User: An exposed methionine sits among the loops of my target, a BspA family leucine-rich repeat surface protein from Vibrio. What does that site want from a 75-residue minibinder?

Target: MKKTIIALSLMAGIANAQQFVAVINAKYTTKEPQAPQPPVHQCVGDQLTRAELDVLIANGDDVTKACVGEIEDFSFLLTGYPQFNQDISNWDMSSAKNLSNFMTQPMAQDPDFDIDISNWDVSNVENFDMFLYVNLDYPHDLSSWDTSSATTWLDFYYKGFFQAPIEHIPPKFR

Starting binder: LKELIKEYEEMMDEQRDIIDDVVDELMAVKKEGKDDEETKQRIADLRAELMVLLKELNALMNEWRALKAMEAALQ

Expert: Mutants help answer that, each compared with the parent sequence, the best design so far. All structures and binding effects here are predictions, not measurements.

User: Is binding enhanced by R47I?

Expert: No, it is predicted to diminish. Arg47, on the binder's second helix, forms a salt bridge with target Asp110. Isoleucine cannot pair with that charge, which may be why the mutant has no reliable placement.

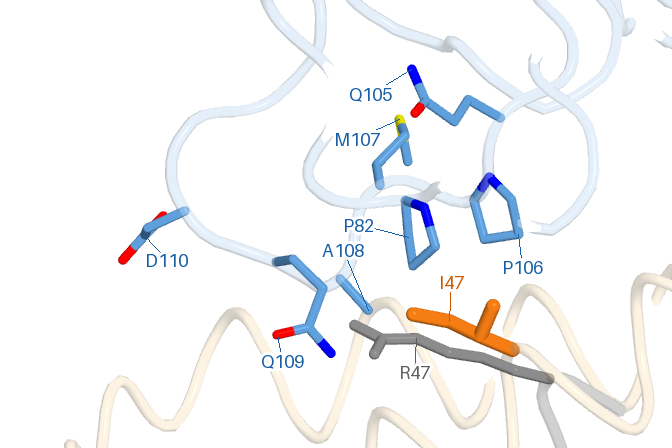
R47I near target Pro106, Met107 and Asp110, with the old side chain gray, the new one orange and target residues blue. Each close-up shows one of several predicted models, with close polar atoms joined by dashes; a bond that most other predictions lack is treated as absent in the text.

User: Suppose M51I were present. Would this be a poorer binder?

Expert: No, a better one in the prediction, and it becomes the parent sequence. On helix 2, Met51 only grazes target Thr79 and Gly80, whereas Ile51 rests against Thr79. The compact, branched side chain probably fits more snugly.

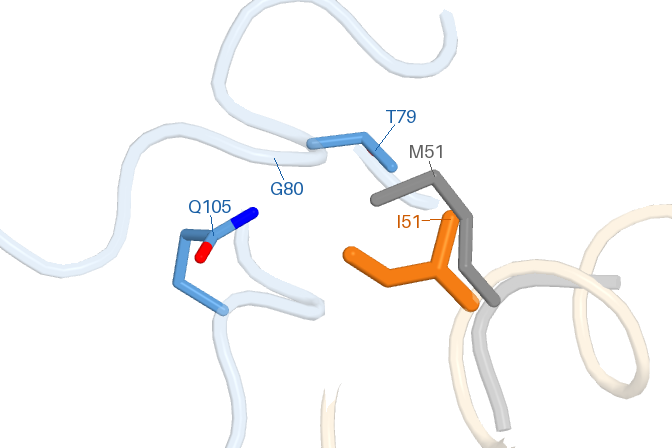
M51I beside target Thr79, Gly80 and Gln105.

User: Real talk, is K55L bad news for binding?

Expert: Yes, predicted binding suffers badly. Lys55 on helix 2 lies against target Phe76, which leucine hardly reaches, and binder Arg47 and Leu50 lose their contacts with target Pro106. Lysine's longer reach seems more useful here than extra hydrophobicity.

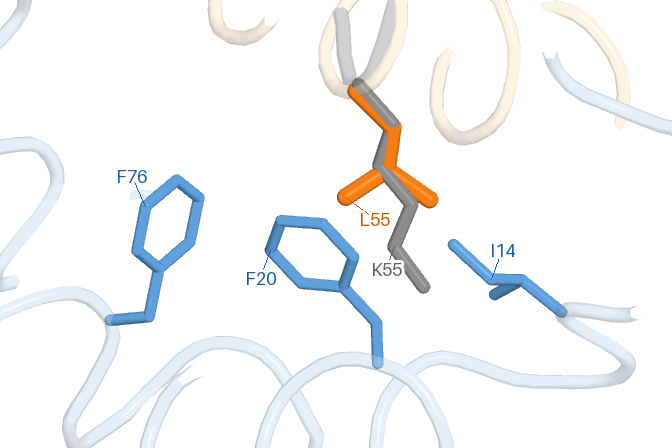
K55L with target Ile14, Phe20 and Phe76.

User: Does R65K enhance binding?

Expert: Yes, modelled binding improves, and the mutation is carried forward. Near the end of helix 2, lysine keeps arginine's salt bridge to target Asp129 and its packing against Thr152. It loses the hydrogen bond to Thr152 but gains contact with target Leu154, while binder Val23 leaves target Tyr158. A slimmer positive side chain may suit this spot.

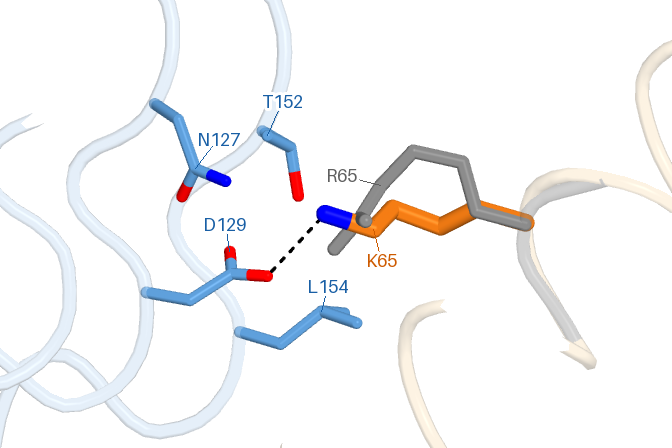
R65K among target Asp129, Thr152 and Leu154.

User: Suppose L57K were present. Would binding be poorer?

Expert: Yes, it is expected to be. Like Leu57 on helix 2, lysine touches target Met130 and Tyr133. It adds a salt bridge to target Asp155, but binder Arg16 loses its own bridge there, and binder Ile19 loses contact with Tyr133. The new charge appears to displace an existing partner.

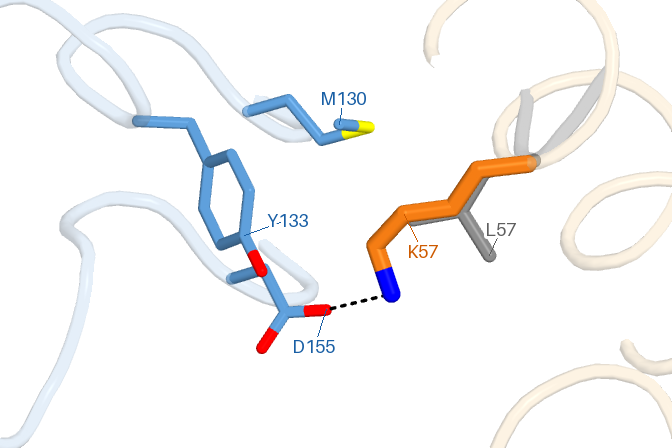
L57K beside target Met130, Tyr133 and Asp155.

User: Is D24V bad news?

Expert: No, the prediction is neutral, so the parent sequence stays. Valine on helix 1 settles against target Phe161, which Asp24 only brushes, and binder Val23 regains target Tyr158. The extra contact brings no evident benefit.

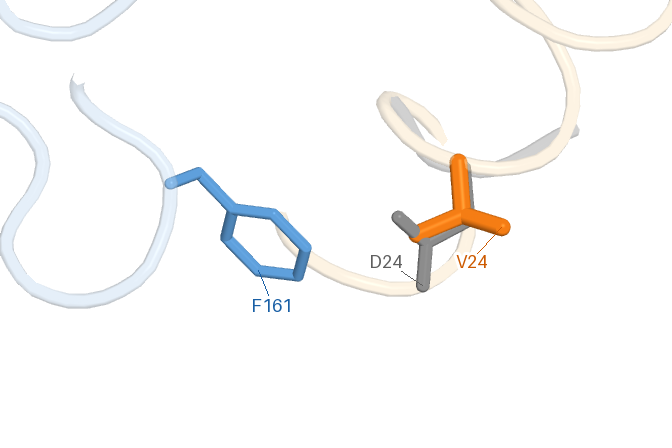
D24V beside target Phe161.

User: Is binding enhanced by L57F?

Expert: No, it is predicted to fall sharply. Binder Leu57 fits against target Met130 and Tyr133, while the mutant finds no dependable binding arrangement. The ring may be too bulky, and since lysine also fares worse, both size and polarity seem to matter.

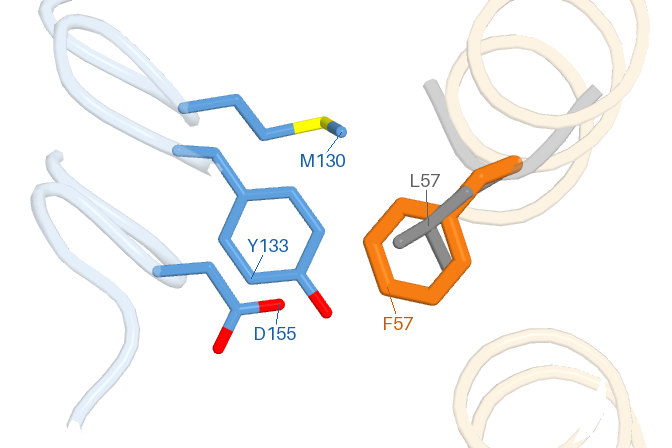
L57F overlaid on the parent's pose, with target Met130, Tyr133 and Asp155.

User: With E63I, would the binder be poorer?

Expert: No, it is modelled as about equally good, and is not kept. The binder shifts on the target, but neither glutamate nor isoleucine makes a lasting contact from this helix 2 position.

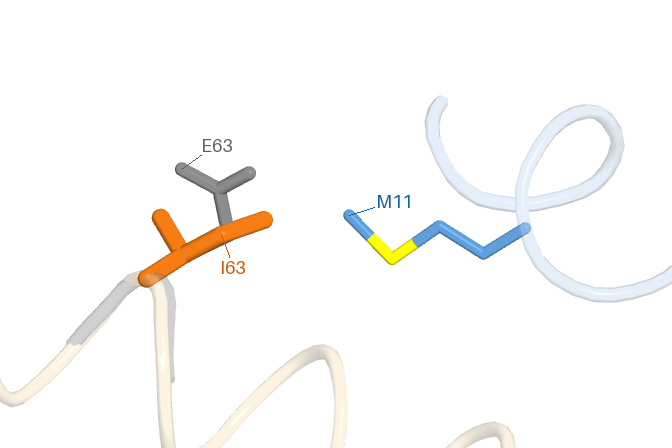
E63I with target Met11, the old binder overlaid on the new pose.

User: Frankly, is K65Y bad news?

Expert: Yes, computed binding suffers greatly. Tyrosine hydrogen-bonds to target Asp129 and Thr152, but lysine's salt bridge is gone. Despite some gains elsewhere, binder Leu57, Met61 and Trp64 each lose a contact. Hydrogen bonds from a bulky neutral ring apparently cannot replace the charge pair.

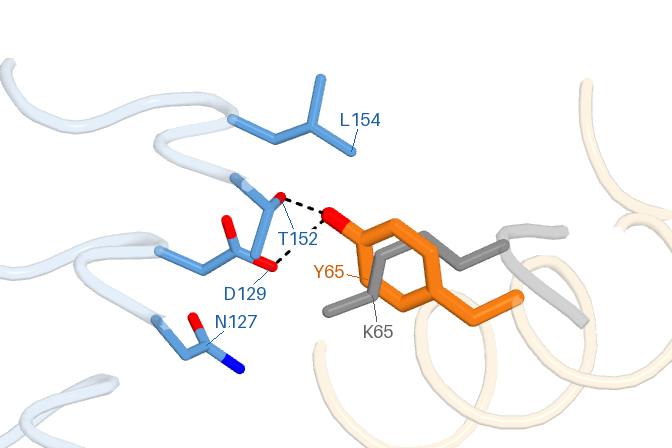
K65Y among target Asp129, Thr152 and Leu154.

User: Does K65F enhance binding?

Expert: No, predicted binding is greatly diminished. Phenylalanine offers target Asp129 neither a charge nor a hydrogen bond, which plausibly explains why this mutant cannot be placed with confidence.

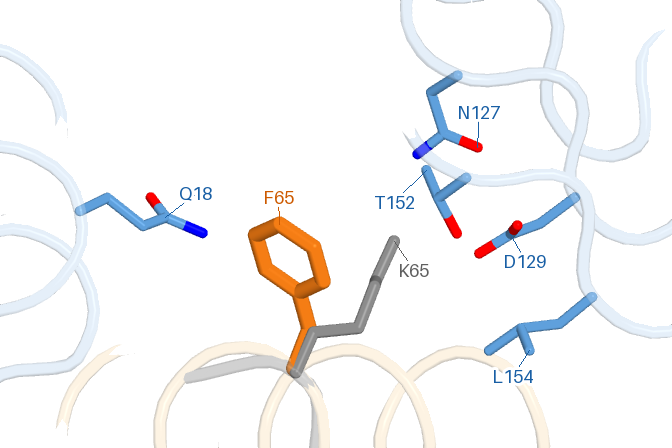
K65F overlaid on the parent's pose, near target Asp129, Thr152 and Leu154.

User: Suppose E7M were present. Would binding weaken?

Expert: No, it is expected to stay about the same, and the parent sequence stands. Glu7, early in helix 1, only skims target Met1, and the replacement makes no consistent contact.

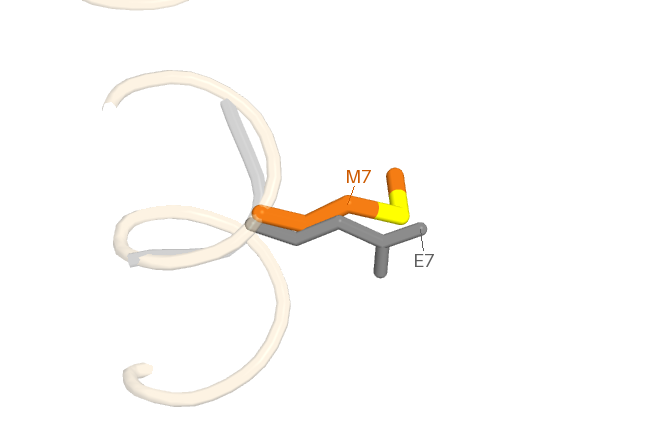
E7M, with no target residue close enough to draw.

User: Is L54K bad news for binding?

Expert: No, good news: predicted binding rises, and this mutant becomes the parent sequence. Leu54 on helix 2 contacts target Thr104, Met130, Tyr133 and Val134, and lysine keeps only Met130 and Val134. Elsewhere, binder Asp20, Val23 and Lys30 gain packing against target Phe161, Tyr158 and Ala108, respectively. The benefit may lie there, as the lysine's own contacts do not explain it.

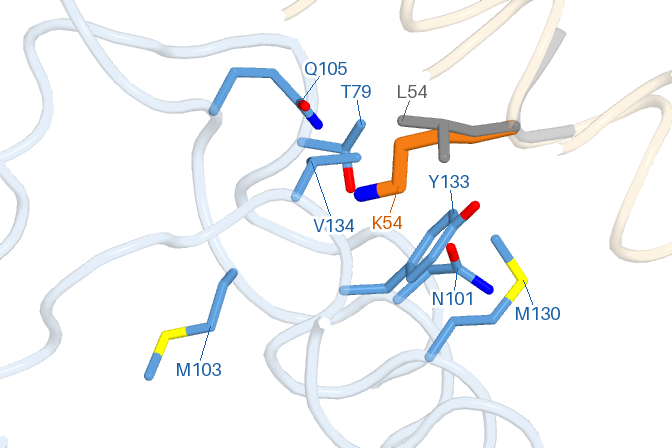
L54K among target Met130, Tyr133 and Val134.

User: Is binding enhanced by Q41K?

Expert: No, it is essentially unaltered in the prediction, so Gln41 stays. Neither side chain engages the target steadily from this helix 2 position, though binder Ile43 loses touch with target Ala108.

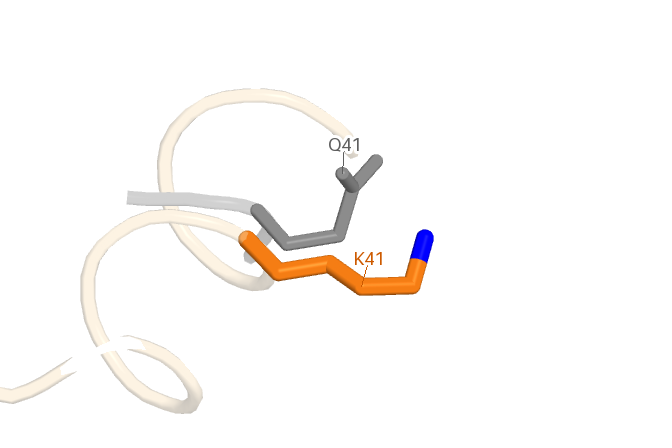
Q41K, with no target residue near enough to show.

User: Would V23I make a poorer binder?

Expert: Yes, a poorer one as modelled. Val23 on helix 1 nestles against target Val134 and Tyr158, while isoleucine merely brushes Val134 and Leu136. Binder Asp20, Lys30 and Arg47 also lose contacts, suggesting that even one extra carbon disturbs the fit.

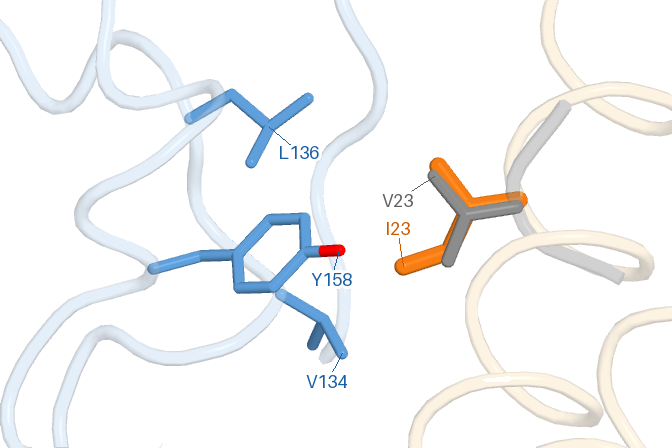
V23I beside target Val134, Leu136 and Tyr158.

User: Real talk, is K65N bad news?

Expert: Yes, predicted binding drops steeply. Binder Lys65 pairs with target Asp129 and leans on Leu154, but with short, neutral asparagine no convincing complex emerges. Together with the aromatic mutants, this points to lost charge more than added bulk.

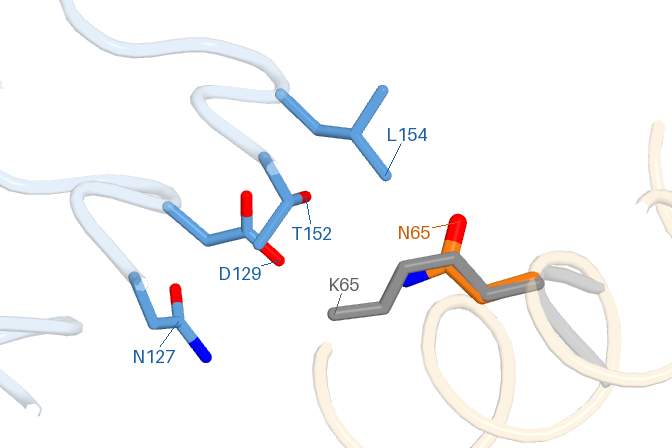
K65N overlaid on the parent's pose, with target Asp129, Thr152 and Leu154.

User: Does D20A enhance binding?

Expert: No, computed binding is diminished. Alanine on helix 1 still touches target Tyr158 and Phe161 but lacks aspartate's hydrogen bond to Tyr158, and binder Val23 loses that tyrosine too. The bond probably helps hold this patch together.

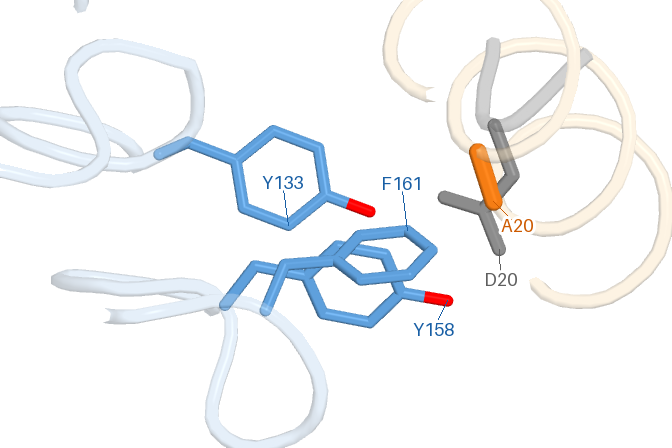
D20A beside target Tyr133, Tyr158 and Phe161.

User: Suppose L50F were present. Would the binder be poorer?

Expert: Yes, far poorer by prediction. Leu50 on helix 2 lightly touches target Gln105 and Val134, whereas phenylalanine presses against Pro106 and Val134. The binder shifts: its Asn58 gains a hydrogen bond to target Asn101, but its Val23 leaves Val134, and its Lys30 and Ile43 leave target Ala108. The ring seems to win local contact at the wider interface's expense.

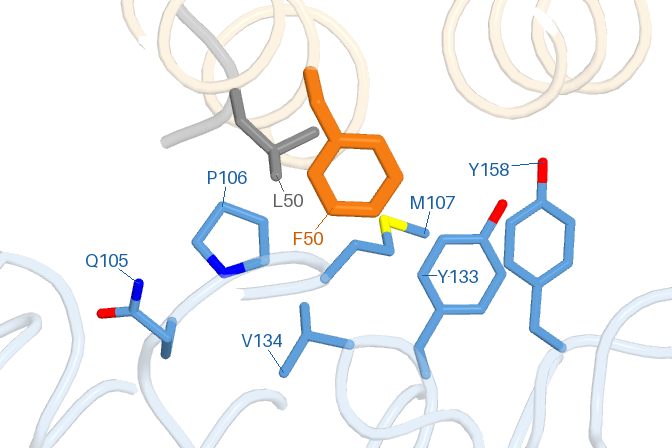
L50F among target Gln105, Pro106 and Val134.

User: Which design comes out best?

Expert: M51I+L54K+R65K, which is predicted to bind far better than the start and has a confidently modelled interface.

Its sequence: LKELIKEYEEMMDEQRDIIDDVVDELMAVKKEGKDDEETKQRIADLRAELIVLKKELNALMNEWKALKAMEAALQ

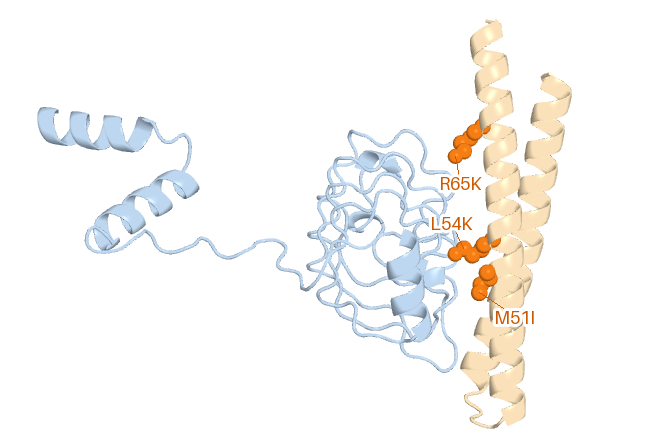
The final complex, with the target pale blue, the binder pale orange and side chains that differ from the start as orange spheres.

User: So what does this target want from a binder?

Expert: The predictions favor a hydrophobic center flanked by charge pairs. Binder Ile19, Leu57, Met61 and Trp64 cover target Tyr133, Met130 and Leu154, while binder Arg16 and Lys65 pair with target Asp155 and Asp129. Position 65 favors a positive charge, with lysine ahead of arginine.

They also favor compact Val23 and Ile51 against target Val134 and Thr79, and a hydrogen-bond acceptor at position 20 for target Tyr158. Long, basic side chains do well elsewhere: Lys54 by target Met130, Lys55 along target Phe76, and Arg47, which ends up against target Pro82 and Met107.

They argue against extra bulk at binder positions 23, 50 and 57, a competing positive charge at 57, neutral residues at 65, and shorter hydrophobic replacements at 47 and 55.